Minibinder design against an Asp23/Gls24 family protein

The target, an Asp23/Gls24 family envelope stress response protein from Mollicutes, or possibly one domain of it: MFFVSTIDEFVVQTIREAVITVPGVVGLANFSANNKKDLSTNDIHKAIEFVIDKNIQHFKIHVILLYGVNILDILKEIQIRIKYELEKNFKNNIEHKVDVIVEDLI

The starting design, a 67-residue minibinder: NEKEEILIRIVKSWGFPPEDEEEVESALLEALKNGDEDVIDKLDDSLQSLAKEIYTVFLRISERELN

Folding the sequences together gives this model.
Amino acid sequence: MFFVSTIDEFVVQTIREAVITVPGVVGLANFSANNKKDLSTNDIHKAIEFVIDKNIQHFKIHVILLYGVNILDILKEIQIRIKYELEKNFKNNIEHKVDVIVEDLI
Amino acid sequence: NEKEEILIRIVKSWGFPPEDEEEVESALLEALKNGDEDVIDKLDDSLQSLAKEIYTVFLRISERELN
Repeated sequence: MFFVSTIDEFVVQTIREAVITVPGVVGLANFSANNKKDLSTNDIHKAIEFVIDKNIQHFKIHVILLYGVNILDILKEIQIRIKYELEKNFKNNIEHKVDVIVEDLI
Repeated sequence: NEKEEILIRIVKSWGFPPEDEEEVESALLEALKNGDEDVIDKLDDSLQSLAKEIYTVFLRISERELN
């Protein structure tokens, strides 16, 4: 059984700031966008998916990155920052799984 | 062609060591040419998952540019 939980708005905005400041991140992507002009968003709620399945919290974030930089390093940095913020907010023994979805490169 | 140029640019941005980059690039260009992903499944497991992710990103970008 899947449950959708809410993340405290302060934590959500802290995560947004942590992600958009990673060198190589252009911005957040609206995962419901049908075309390129609607893809970019300043609203993190359009860019994240957060669900809990048993003892694993699944967090997905959709991003737009730059060409010509080490994308593996950018993705790893994003994951590290998000996981840190989630672990700080959820100080229980729940495992956090963070998926970073590349929607576009610019 | 234009699609091949986009795919190559994506692969070169991903941060592979040069030998791995060439192997992934070759496999993905072949997959694009043949219209199927069978060649991707022949890569080493570690490269296979990354190559599939890159190809998914490529298809996503290409689909938006065509529409």

The site had two neighboring parts. One was the target's Y67–N70 loop and the helical residues I71, L72 and L75. The other was the V100–V102 strand and the loop from E103 to I106, with helical K36 and L39 nearby. Binder helix 1 lay mainly against the first part, and helix 4 against the second.

All structures and outcomes here were computed rather than measured, with binding predicted from how a model scored the interface. Mutations were made in the binder, each time in the best design so far, called the reference.

1. R60N/R64Q replaced two arginines on helix 4. Both had formed salt bridges with target E103, while R60 hydrogen-bonded to the backbone of V102 and R64 to that of E103. By the model, this design was far less likely to bind. It could not be placed on the target with confidence. Shorter, neutral amides cannot form salt bridges, a plausible cause, although the two mutations could not be separated.

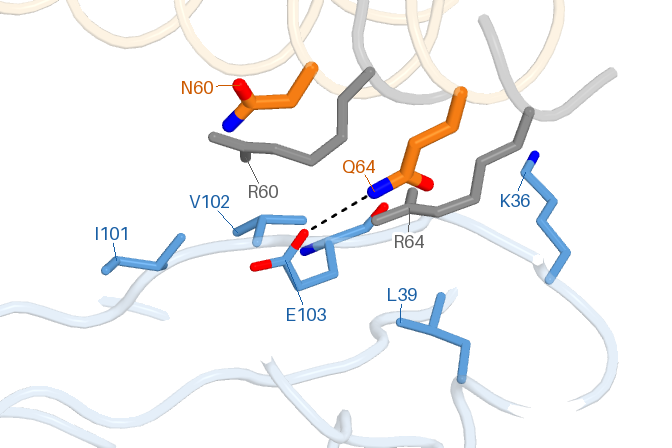
R60N/R64Q near target K36, L39, V102 and E103, with old side chains gray, new ones orange and target residues blue. Each close-up shows one of several predicted models, with close polar atoms joined by dashes; the text counts only contacts that most of the models share.

2. W14L exchanged a helix 1 tryptophan that rested against target I71 and L72 and shared a backbone hydrogen bond with L72. The score judged it far inferior. Leucine touched only I71, and the backbone bonds from binder positions 13 and 14 both disappeared, though binder L50 reached L72. The broad indole probably filled this hydrophobic patch and held the backbones in register.

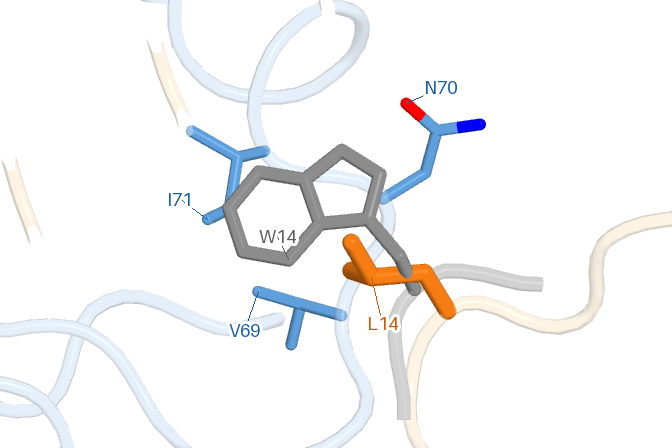
W14L beside target V69, N70 and I71, with the old binder superposed on the new pose.

3. I10L altered a helix 1 residue lying against target Y67 and L105. Predicted binding became much less likely. Leucine kept L105 but lost Y67, and binder I61 came away from L105. Since the two side chains are isomers, the position seemed sensitive to shape as well as hydrophobicity.

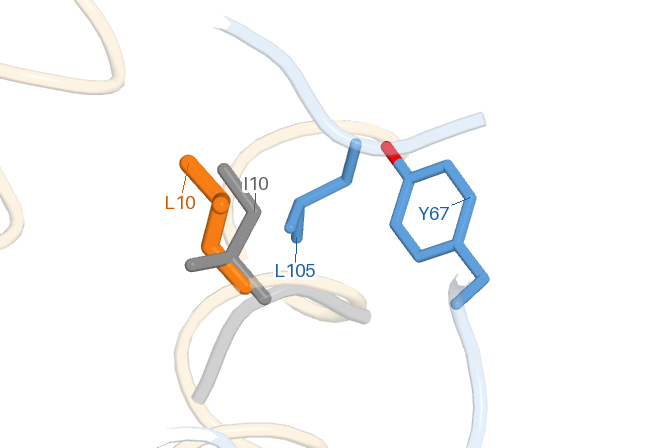
I10L with target Y67 and L105.

4. I10T/G15R changed the same isoleucine and the loop glycine after helix 1, which had only grazed target N70 and L72. The pair was markedly inferior by the score. R15 met N70 and hydrogen-bonded to the G68 backbone, but T10 hardly reached Y67 or L105, and binder W14 lost its backbone bond to L72. Either the smaller, polar threonine or the loss of glycine's flexibility could have been responsible.

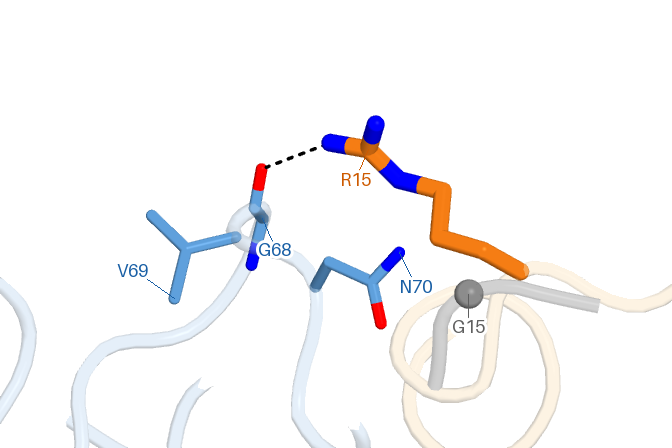
G15R with target G68, V69 and N70.

5. R9L substituted a helix 1 arginine that leaned on target Y67. The model rated binding far less likely. Leucine still lay against the tyrosine, and the only contact lost was between binder S13 and Y67, which did little to explain so large a drop.

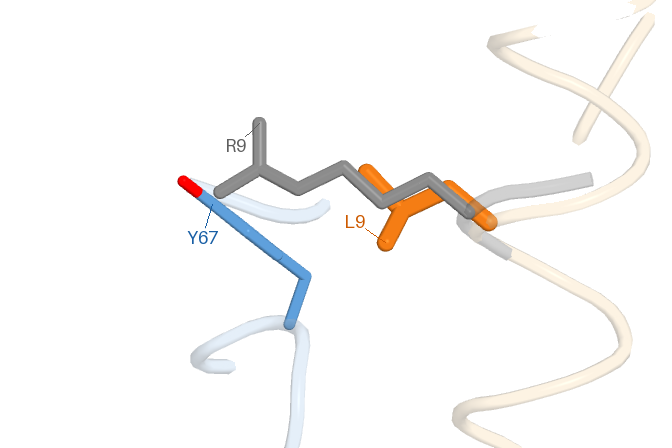
R9L next to target Y67.

6. R60I changed only the arginine that engaged target E103 and the V102 backbone. It proved much inferior by the score. Isoleucine touched just K36. Hydrogen bonds appeared from binder R9 to Y67 and from binder E53 to the V102 backbone, while binder S13 lost its bond to G68. The rearrangement apparently could not make up for a long, charged side chain facing E103.

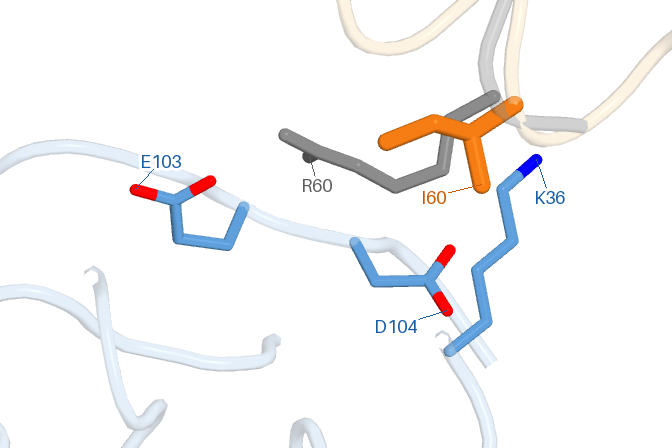
R60I near target K36, E103 and D104, with the old binder overlaid on the new pose.

7. G15T/V57K replaced the glycine at the edge of target N70 and L72, and a helix 4 valine that sat against V102. The design was far less likely to bind, by the model, and no reliable pose emerged. A charged lysine may have suited the hydrophobic strand poorly, or a branched threonine may have strained the loop.

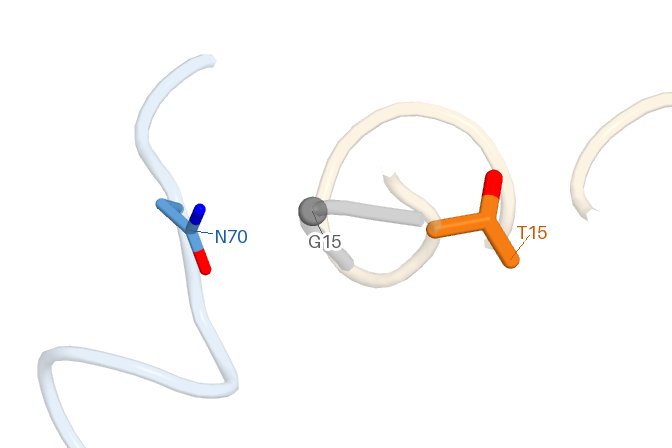
G15T near target N70, with the variant superposed on the earlier design's pose.

8. R60Y put an aromatic ring in place of the arginine paired with target E103. By the score, the result fell far below the reference. Tyrosine lay against K36, L39 and D104, and binder R64 gained a salt bridge to D104 and a bond to the L105 backbone. As with isoleucine, packing did not seem to replace the charge and hydrogen bonding of R60.

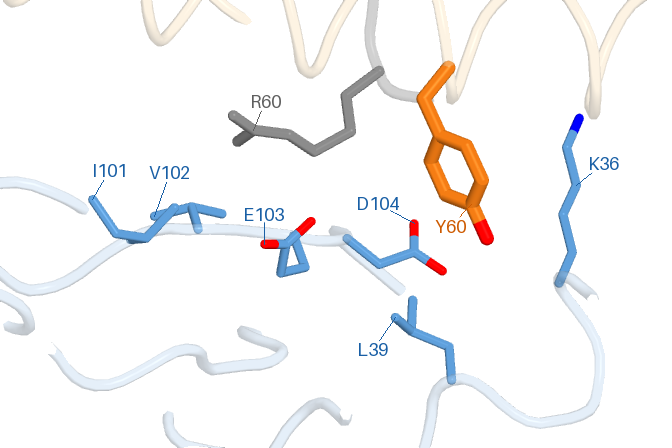
R60Y among target K36, L39, V102, E103 and D104.

9. R9M/R64Y changed the arginine on target Y67 and the one that bonded to E103 and lay across K36 and L39. Binding was predicted to be much less likely. M9 stayed on Y67, but Y64 retained only K36. The missing salt bridge was a reasonable suspect, though position 9 may also have contributed.

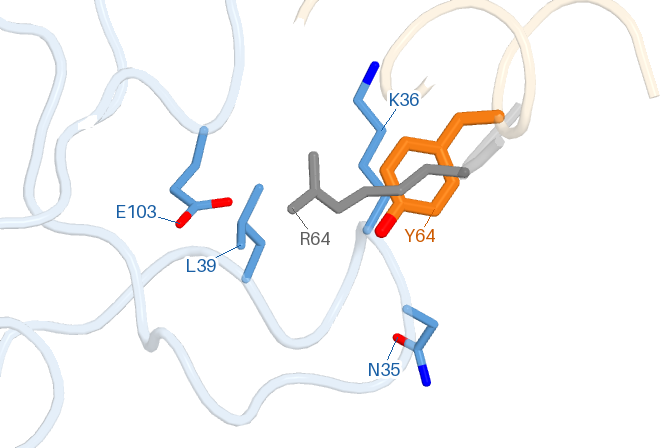
R64Y with target N35, K36, L39 and E103.

10. E53Q neutralized a helix 4 glutamate that had scarcely brushed target L75 and V100. This design was more likely to bind, by the model, and became the reference. Glutamine rested on I101 and hydrogen-bonded to the V102 backbone. Binder W14 gained L105, F16 gained L72 and R9 bonded to Y67, while I10 left L105 and S13 lost Y67 and its bond to G68. An amide can donate as well as accept hydrogen bonds, and it probably sat more easily than a carboxylate on a hydrophobic strand near acidic E103.

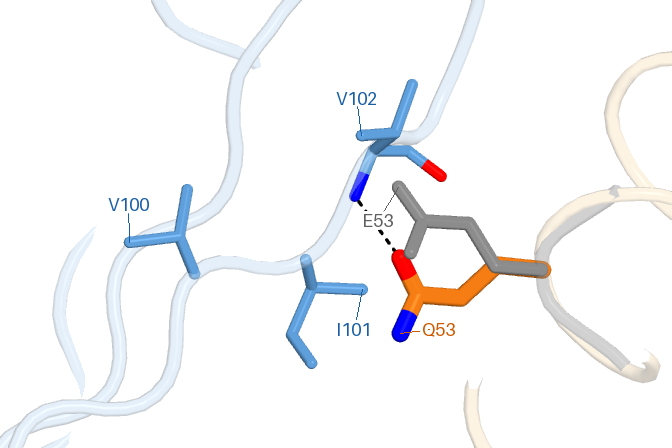
E53Q along target V100, I101 and V102, with the old binder overlaid on the new pose.

11. R9E, made with Q53 in place, reversed the charge of the residue now lying on target Y67 and hydrogen-bonding to it. The score was essentially unchanged, and the reference was kept. Glutamate made almost no contact with Y67, so the arginine's interaction appeared dispensable here. That left the result with leucine in design 5 unexplained.

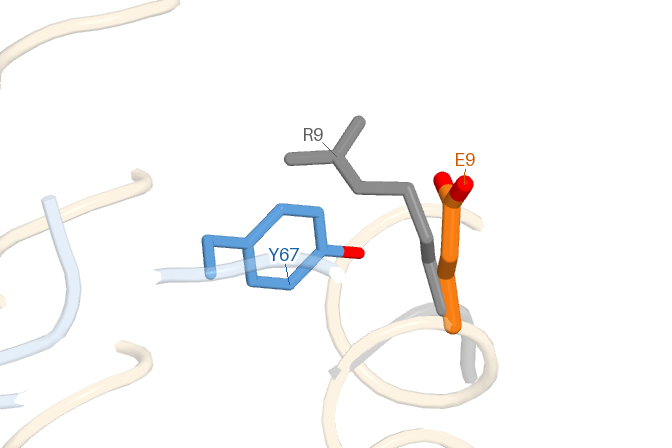
R9E next to target Y67.

12. S13Q/D41N changed a helix 1 serine, held to target I71 by a backbone hydrogen bond, and a helix 3 aspartate with no persistent target contact. The design was superior by the score, and both mutations joined Q53 in the reference. Q13 kept the I71 bond, lay against Y67 and L105, and hydrogen-bonded to the G68 backbone, while binder I61 gained Y67. N41 remained off the interface. Glutamine's longer reach was the likelier explanation, but neither mutation was tested alone.

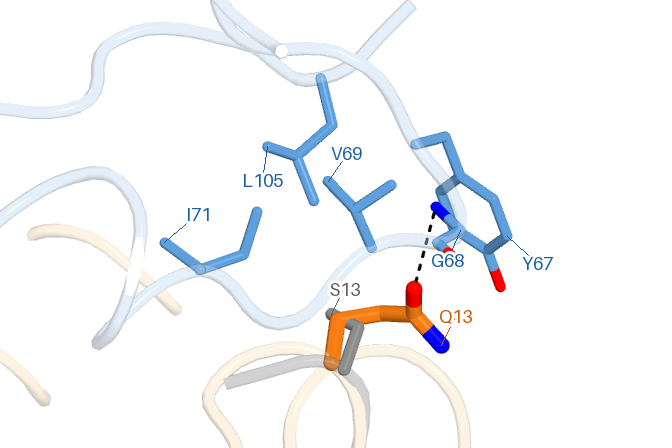
S13Q with target Y67, G68, V69, I71 and L105.

13. R9H/Q53K replaced the arginine bonded to target Y67 and the glutamine on I101 and the V102 backbone. The model found this design far less likely to bind. H9 still touched Y67, and K53 formed a salt bridge with E103 but gave up the strand contacts. Binder V57 also lost V102, and Q13 and W14 lost L105. Lysine may have drawn helix 4 out of position, though the histidine's share was unknown.

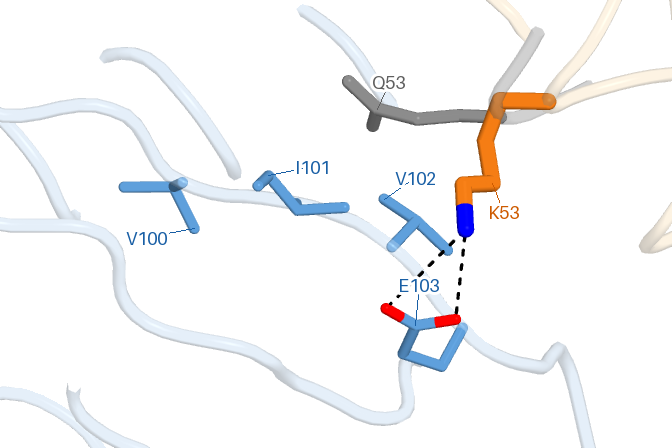
Q53K with target V100, I101, V102 and E103.

14. R60Y/I61T changed adjacent helix 4 residues. In this reference, R60 lay on target L39 and D104 and held E103 by both charge and a backbone bond, while I61 touched Y67. The variant was greatly inferior by the score. Neither new side chain made more than a glancing contact, and binder R64 came close to the similarly charged K36. This agreed with design 8 and left the effect of I61T uncertain.

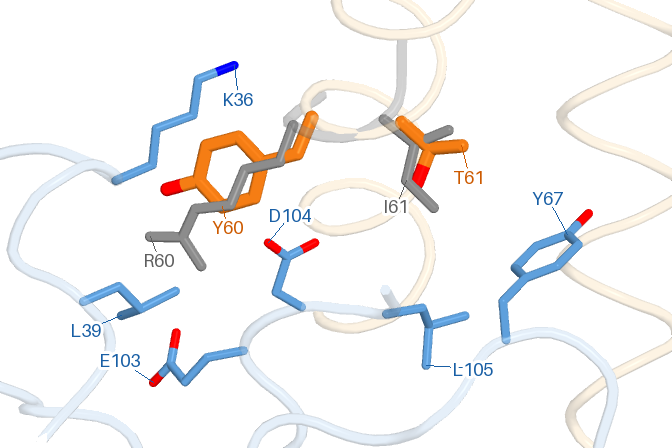
R60Y/I61T near target K36, L39, Y67, E103, D104 and L105.

15. R60Q/R64M removed the arginine on target E103 and its neighbor, which now formed a salt bridge with D104 and bonded to the L105 backbone. Predicted binding was again far less likely, with no dependable placement of the binder. As in design 1, the acidic loop probably needed at least one positive partner.

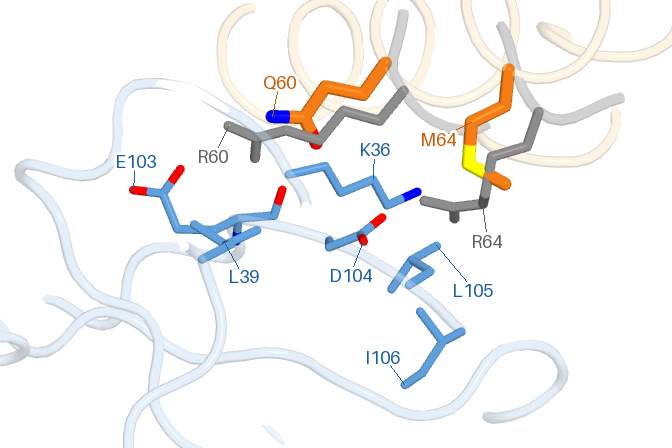
R60Q/R64M near target K36, L39, E103, D104 and L105.

16. Q53M exchanged the amide on target I101 and the V102 backbone for a nonpolar chain of similar length. It was inferior by the score, though less severely than the earlier losses. Methionine lay against I101 and V102 without the hydrogen bond, and binder E63 lost a salt bridge to K36. Hydrophobic contact seemed only a partial substitute for the amide.

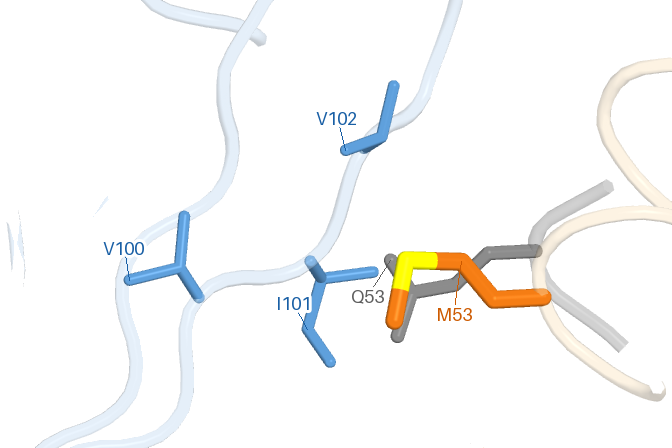
Q53M along target V100, I101 and V102.

The best overall was design 12, carrying S13Q/D41N/E53Q. It had a confidently predicted interface and, by the model, was far more likely to bind than the starting design.

Its sequence: NEKEEILIRIVKQWGFPPEDEEEVESALLEALKNGDEDVINKLDDSLQSLAKQIYTVFLRISERELN

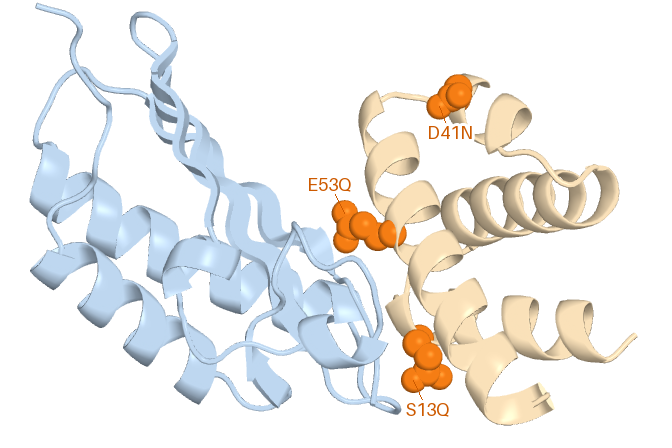
The final complex, with the target pale blue, the binder pale orange and the side chains that differ from the start as orange spheres.

On helix 1, the predictions favored a large aromatic at position 14, with tryptophan covering target I71, L72, V102 and L105, and backbone hydrogen bonds from positions 13 and 14 to I71 and L72. They preferred isoleucine to leucine at 10. Glutamine at 13, reaching Y67, G68 and L105, was favored in combination with N41. Position 9 followed no simple rule.

On helix 4, they favored a neutral amide at 53 for the target's V102 backbone, ahead of glutamate or methionine, and arginine at 60 for E103. Keeping R64 for D104, hydrophobic V57 and I61, and the loop's G15 was also consistent with the predictions, although these were only ever changed in pairs. The clearest things to avoid were shrinking W14 and trading R60 for an uncharged side chain, even one that offered new packing.